The target was a heme-binding protein from Actinomycetes.

Target sequence: MTEPSLETARTVAEAALAHARHLGINVSVCVVNSRGHELVTLRADGANWFTPGVARDKARTAAALRRDSGALDGMKGSYPELFRLIGEQLPFEPTTLPGGVVHEGETAWAVGVSGATPEQDVACARAGLSAV

Starting nanobody, numbered sequentially along the chain: QVQLQESGGGLVQPGGSLRLSCAASGRNVSTADMSWFRQAPGKEREFVAVALGGVPMTFYADSVQGRFTVSRDDAKNTVYLQMNSLKPEDTAVYYCAILVYLPGNGTELYWGQGTQVTVSS

Structure prediction before any mutation:
Amino acid sequence: MTEPSLETARTVAEAALAHARHLGINVSVCVVNSRGHELVTLRADGANWFTPGVARDKARTAAALRRDSGALDGMKGSYPELFRLIGEQLPFEPTTLPGGVVHEGETAWAVGVSGATPEQDVACARAGLSAV
Amino acid sequence: QVQLQESGGGLVQPGGSLRLSCAASGRNVSTADMSWFRQAPGKEREFVAVALGGVPMTFYADSVQGRFTVSRDDAKNTVYLQMNSLKPEDTAVYYCAILVYLPGNGTELYWGQGTQVTVSS
Repeated sequence: MTEPSLETARTVAEAALAHARHLGINVSVCVVNSRGHELVTLRADGANWFTPGVARDKARTAAALRRDSGALDGMKGSYPELFRLIGEQLPFEPTTLPGGVVHEGETAWAVGVSGATPEQDVACARAGLSAV
Repeated sequence: QVQLQESGGGLVQPGGSLRLSCAASGRNVSTADMSWFRQAPGKEREFVAVALGGVPMTFYADSVQGRFTVSRDDAKNTVYLQMNSLKPEDTAVYYCAILVYLPGNGTELYWGQGTQVTVSS
């Protein structure tokens, strides 16, 4: 039951950016541990200035709730009051945007990607996690 | 295709207690969010409580905070609502609701048929 090392987080982030280059897109990537601590944040040249923060919010949402960030869209639609209550308890505002993906294992740490379409953001996040 | 069966409703005096149960069958629901809603006569259905799947987090409507406790037993696919210090305002049909998460960020919402709770002197 081990949190990812910085080395692991860098490998994940660099693999996510490599996949973005393969797709011809510019994204930011953030890796957090299971407690939401930022381990690494990278912004590719050409990614919009706000995308590192959005990637972080996606990663922190996924780690805190132990589900991919895009899954919260159904929760918000079905239980808008619950979504609000969760936001009040967390030390940050959770997002419903796809691109935050949980590492499936003993420790639920996460990666977030922002800068492209929702599907591309998720693909980059999954490519990053597949490198470890 | 999840079936939900609520039980535990009934008639109770103000200040009394009841425990509701909702058993899910049809698939494993250990990662689903398991919640309770209620609908009083002439009112909209309202959120009461939820136990999130996969994390030890619970949330309550303000009106029941401190009096109701939601819990879950994932081995039995069951969610419970312990209702203490009941008030006439708690009179309603109580519904179990389970939000199941699907691959690709989809969701499916399942509702039980409801169980009546009546708080009356």

Nothing here rests on a binding measurement; every structure and every effect is a prediction.

The first design carried V50->Q in CDR2, where valine lay against target L82. The calculation disfavored it. Glutamine reached target Y79 as well as L82, and binder T58 gained a backbone hydrogen bond to target Q89, while binder S35 lost its hydrogen bond to Y79. A longer, polar side chain probably suited this nonpolar spot poorly. The starting nanobody remained the template.

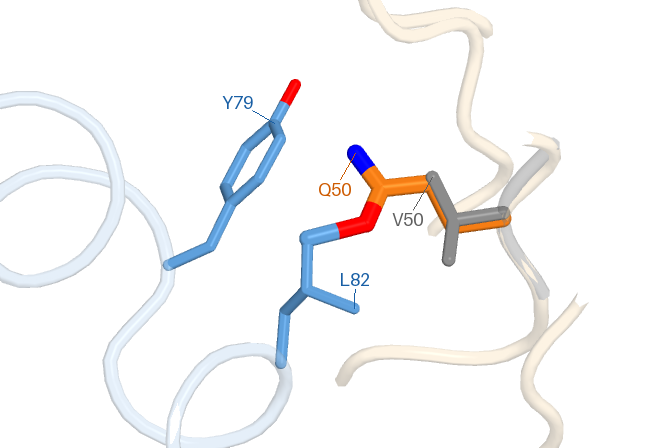
V50->Q beside target Y79 and L82, with the old side chain gray, the new one orange and target residues blue. Each close-up shows one of several predicted models, with close polar atoms joined by dashes; the text follows the consensus of the predictions, so the two can differ.

Next came G53->W/V55->I/T107->V. In CDR2, G53 made a backbone hydrogen bond to target R67 and V55 touched target L65 and R66; in CDR3, T107 rested on target G74. The modelled interface improved, and this became the template. W53 kept the backbone bond and lay against R66, I55 contacted only L65, and V107 covered target A71 along with G74. Added nonpolar contact plausibly helped, though no single mutation could be credited.

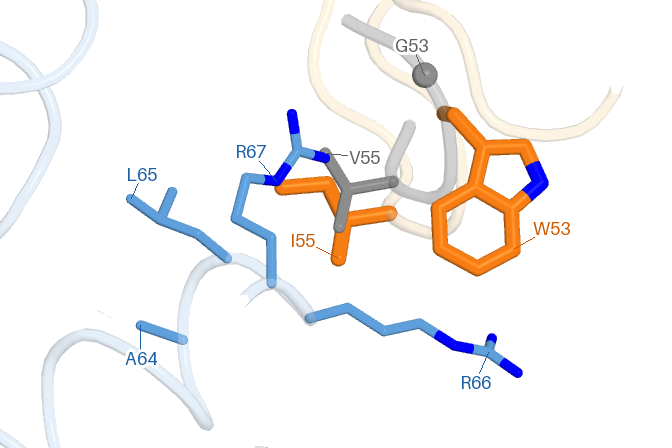
G53->W and V55->I with target A64, L65, R66 and R67.

S35->G removed a CDR1 side chain that touched and hydrogen-bonded to target Y79. This was a predicted gain and was carried into the template. Glycine made no lasting target contact, and binder V50 eased away from target L82, but binder F47 now met Y79 and binder M57 met target Q89. The extra room may have let Y79 settle against the framework, outweighing the hydrogen bond.

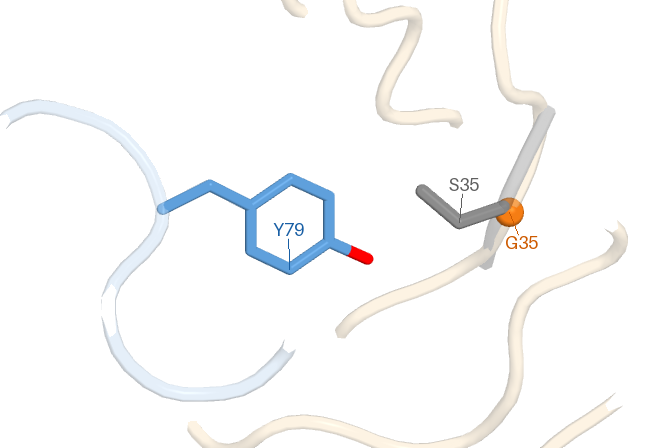
S35->G next to target Y79.

In L52->R/F59->L/L109->M, the original L52 contacted target L82 and I86, F59 spanned target L82, L85, I86 and Q89, and L109 lay on target S78 and Y79. By the model, this design was far less likely to bind, and it could not be placed reliably. A charge facing nonpolar L82 and I86 was one suspect among the changes.

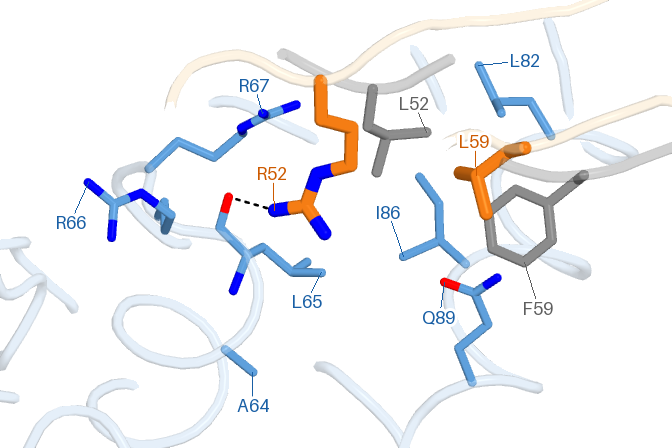
L52->R and F59->L near target R67, L82, I86 and Q89.

F59->Y added a hydroxyl to the ring covering target L82, L85, I86 and Q89. The result was a predicted loss. Tyrosine kept those partners, although binder M57 lost target Q89. The contacts explained little; the hydroxyl may have been awkward to accommodate without a hydrogen-bond partner.

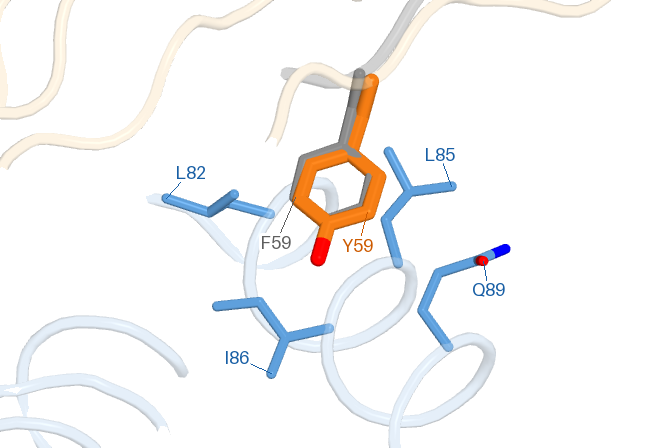
F59->Y against target L82, L85, I86 and Q89.

F59->V put a small branched side chain on the same target patch. The modelled interface deteriorated. Valine held L82 and L85 but not I86 or Q89, and binder D33, F37 and F47 lost target L82, E81 and Y79, respectively. New contacts from binder V50, M57 and T58 apparently could not replace the ring's broad coverage.

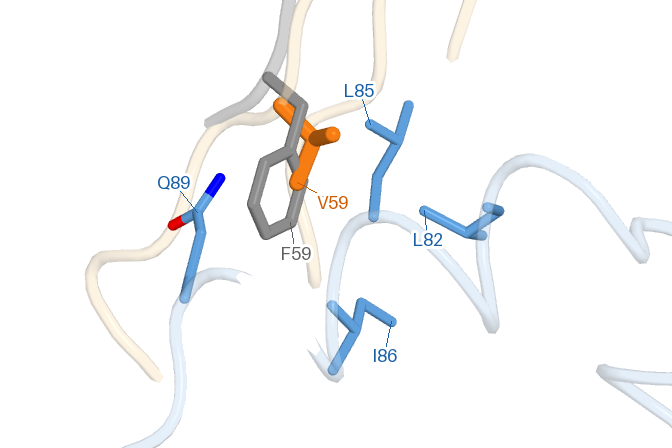
F59->V against target L82, L85, I86 and Q89.

D33->N/G54->N/N105->D altered all three CDRs. D33 formed a salt bridge with target R67 and touched target L82, G54 made a backbone hydrogen bond to target R66, and N105 sat on target G70. The calculation strongly disfavored the design and gave no dependable complex. Neutralizing the salt bridge or restricting the backbone at a glycine could each have been costly, but the effects were not separable here.

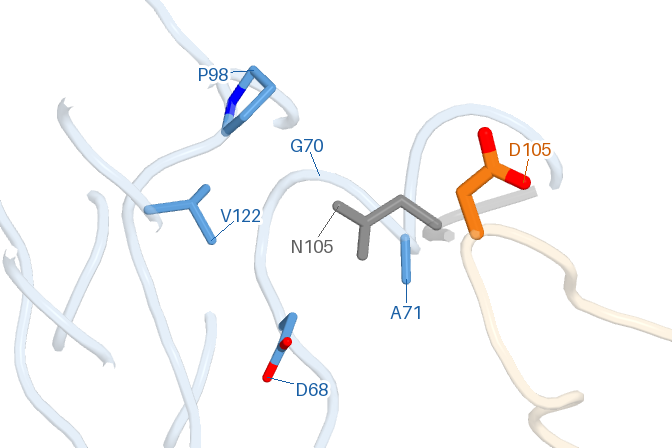
N105->D near target D68, G70 and A71.

V50->L enlarged a residue that, in this template, only grazed target Y79 and L82. The predicted loss was large. Leucine reached L82 and binder T58 bonded to target Q89, but binder D33, F37 and F47 again lost target L82, E81 and Y79. Since glutamine had also done badly, extra length here probably crowded the interface regardless of polarity.

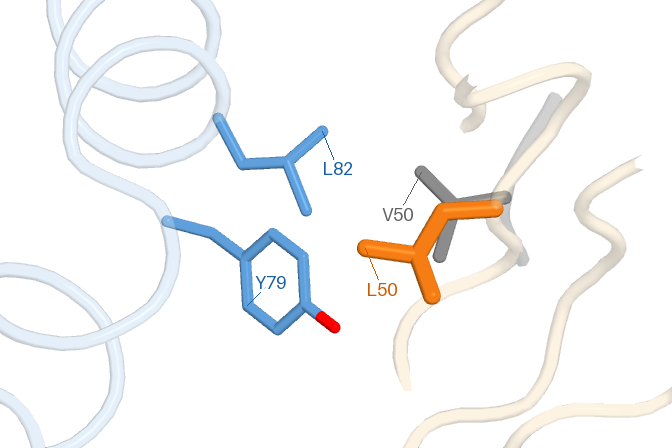
V50->L beside target Y79 and L82.

V50->Y/F59->D/V107->Y changed the valine skirting target Y79 and L82, the ring over target L82, L85, I86 and Q89, and the valine on target A71 and G74. The model rated binding much less likely and settled on no clear arrangement. Bulk in close-fitting places and a carboxylate on a hydrophobic patch were all plausible causes.

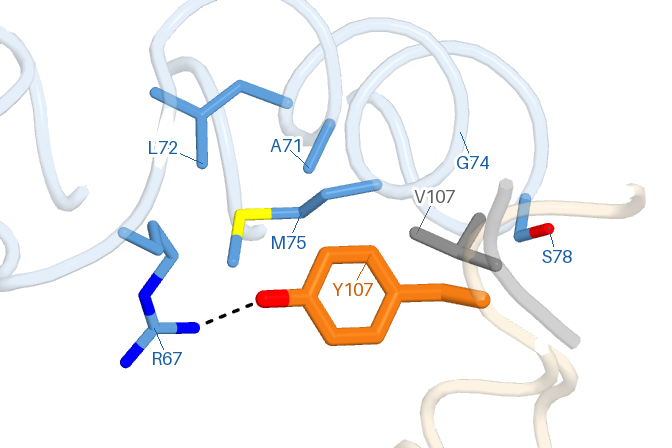
V107->Y among target A71, G74, M75 and S78.

V107->S on its own replaced the valine lying on target A71 and G74. The modelled interface deteriorated sharply. Serine stayed on G74 and hydrogen-bonded to its backbone and to target S78, but left A71. Binder V50 gained target L82, while binder D33, F37 and L109 lost target L82, E81 and Y79. Nonpolar cover of this helix seemed worth more than hydrogen bonds that water could also supply.

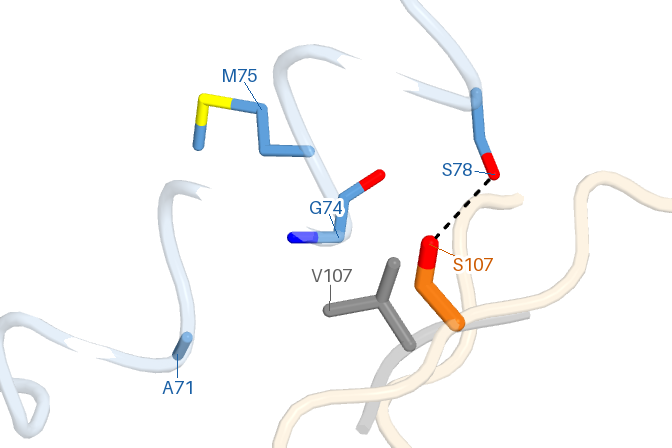
V107->S with target A71, G74, M75 and S78.

D33->V/L52->Y/L109->M involved the aspartate paired with target R67, the leucine on target L82 and I86, and the leucine on target S78 and Y79. A large predicted loss followed, with the binding geometry left uncertain. Valine could not form the salt bridge and tyrosine may have been too bulky, but neither was tested alone.

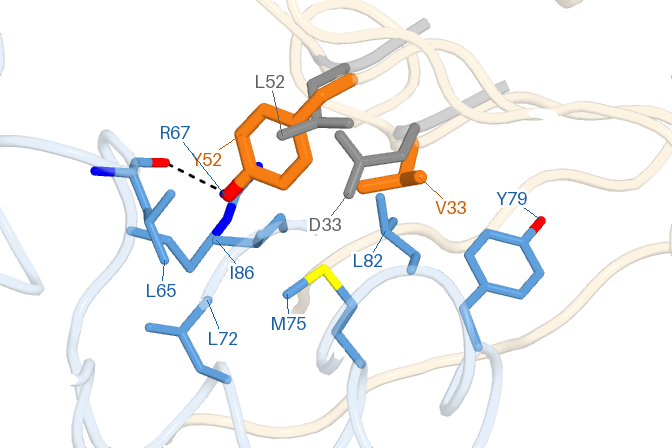
D33->V and L52->Y near target R67, Y79, L82 and I86.

L52->N/F59->W/N105->Y replaced the binder's two hydrophobic residues on target L82 and I86, plus the asparagine on target G70. This was heavily disfavored by the calculation, which produced no trustworthy placement. A polar residue at 52 and a larger ring at 59 may both have disturbed the hydrophobic patch.

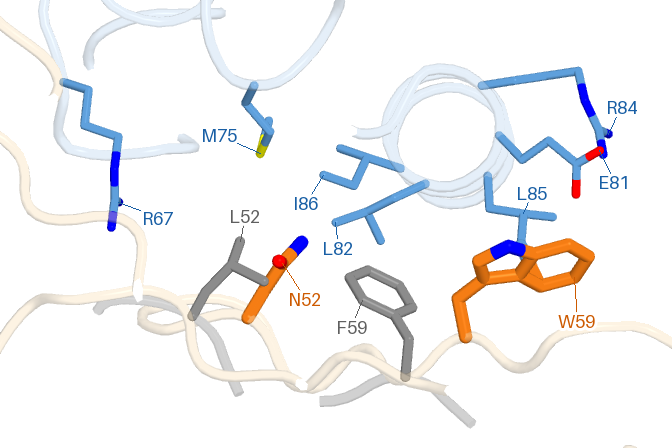
L52->N and F59->W near target R67, L82, L85 and I86.

In L52->F/N105->R/L109->I, the outgoing residues touched target L82 and I86, G70, and S78 and Y79, respectively. The design was far less likely to bind, by the model. The nanobody shifted: F52 met target R67 and I86 but not L82, R105 found no stable partner, and I109 only brushed Y79. Binder D33, F37 and F47 gave up contacts as others formed at F47, I55 and T58. Shape probably mattered even among hydrophobic residues, though the blame could not be assigned.

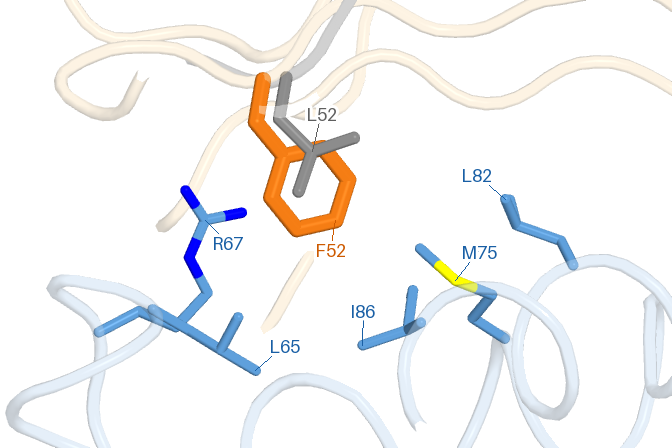
L52->F among target L65, R67, M75, L82 and I86.

W53->D/G54->N/L99->K changed the two CDR2 residues whose backbones bonded to target R67 and R66, and the CDR3 leucine against target M75 and Y79. The predicted loss was severe, and no credible complex emerged. Burying lysine at M75 and Y79 could have been responsible, as could giving up the tryptophan or the glycine.

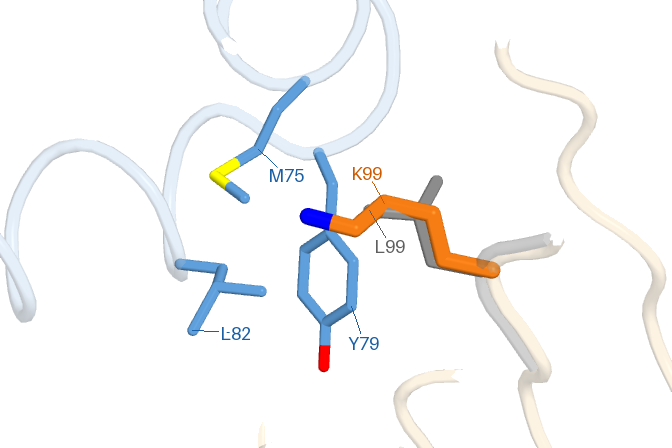
L99->K, overlaid on the template's pose, with target M75, Y79 and L82.

N105->D was then made singly, at the CDR3 asparagine resting on target G70. The calculation was essentially indifferent, and the template was kept. Aspartate held the G70 contact while lying near the like charge of target D68. This tolerance suggested that the earlier loss with D33->N/G54->N/N105->D came mainly from one or both of the other mutations.

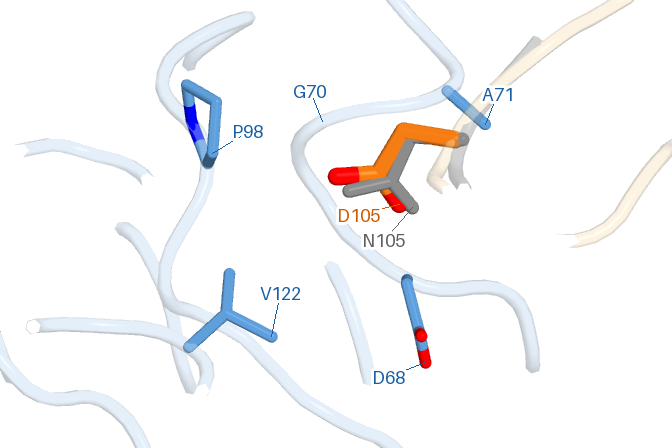
N105->D with target D68, G70 and A71.

F59->N set a small amide in place of the ring over target L82, L85, I86 and Q89. The modelled interface deteriorated greatly. Asparagine touched L85 and hydrogen-bonded to Q89 but abandoned L82 and I86. Binder V50, M57 and T58 picked up contacts, while binder V107 lost target A71. As at 107, a hydrogen bond seemed a poor exchange for hydrophobic cover.

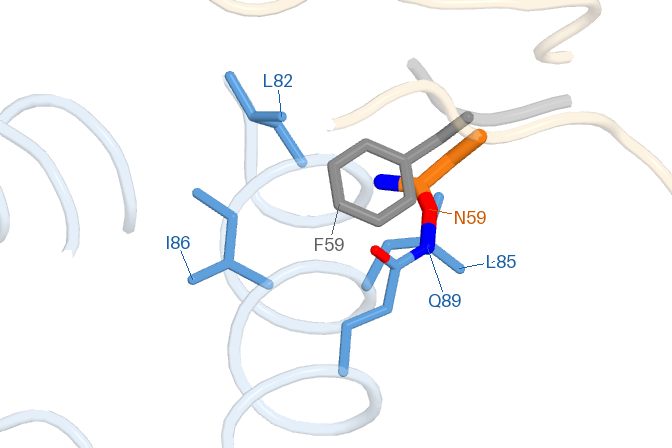
F59->N against target L82, L85, I86 and Q89.

The best design overall was therefore the template carrying S35->G/G53->W/V55->I/T107->V. It had a confidently modelled interface and was predicted to be far more likely to bind than the start.

Its sequence: QVQLQESGGGLVQPGGSLRLSCAASGRNVSTADMGWFRQAPGKEREFVAVALWGIPMTFYADSVQGRFTVSRDDAKNTVYLQMNSLKPEDTAVYYCAILVYLPGNGVELYWGQGTQVTVSS

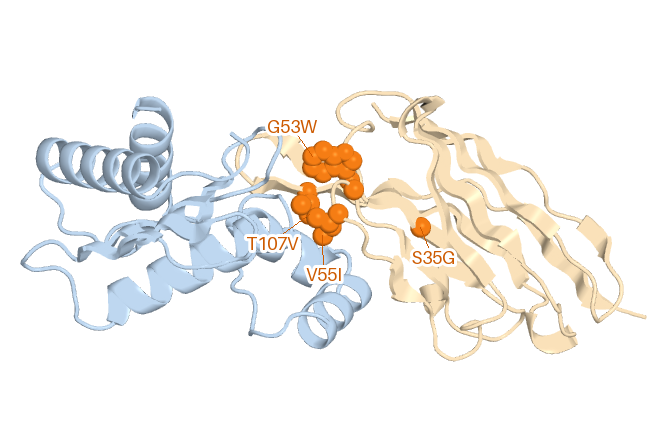
The whole final complex, with the target pale blue, the binder pale orange and side chains that differ from the start as orange spheres.

The predictions favored a binder that covered the target's helical surfaces with closely fitted nonpolar side chains. Target L82, L85, I86 and Q89 were best served by phenylalanine at binder 59, which outdid tyrosine, valine and asparagine, with L52 and M57 alongside. Target Y79 was surrounded by binder F37, F47, L99 and L109, and the calculation preferred little bulk nearby: glycine at 35 and nothing longer than valine at 50. Target A71 and G74 suited a small hydrophobic residue, valine, at binder 107.

The polar anchors of the modelled complex lay on the target's R66 and R67 loop: a salt bridge from binder D33, a hydrogen bond from Y101, and backbone bonds from W53 and G54, with I55 on neighboring target L65. Every design that altered D33, L52, G54 or L99 was strongly disfavored, though always in combination, so the case for keeping each was indirect. Binder 105 accepted either asparagine or aspartate. The predictions argued against crowding position 50, trading nonpolar cover for hydrogen bonds at 59 or 107, and, less directly, putting charges on the target's hydrophobic patches.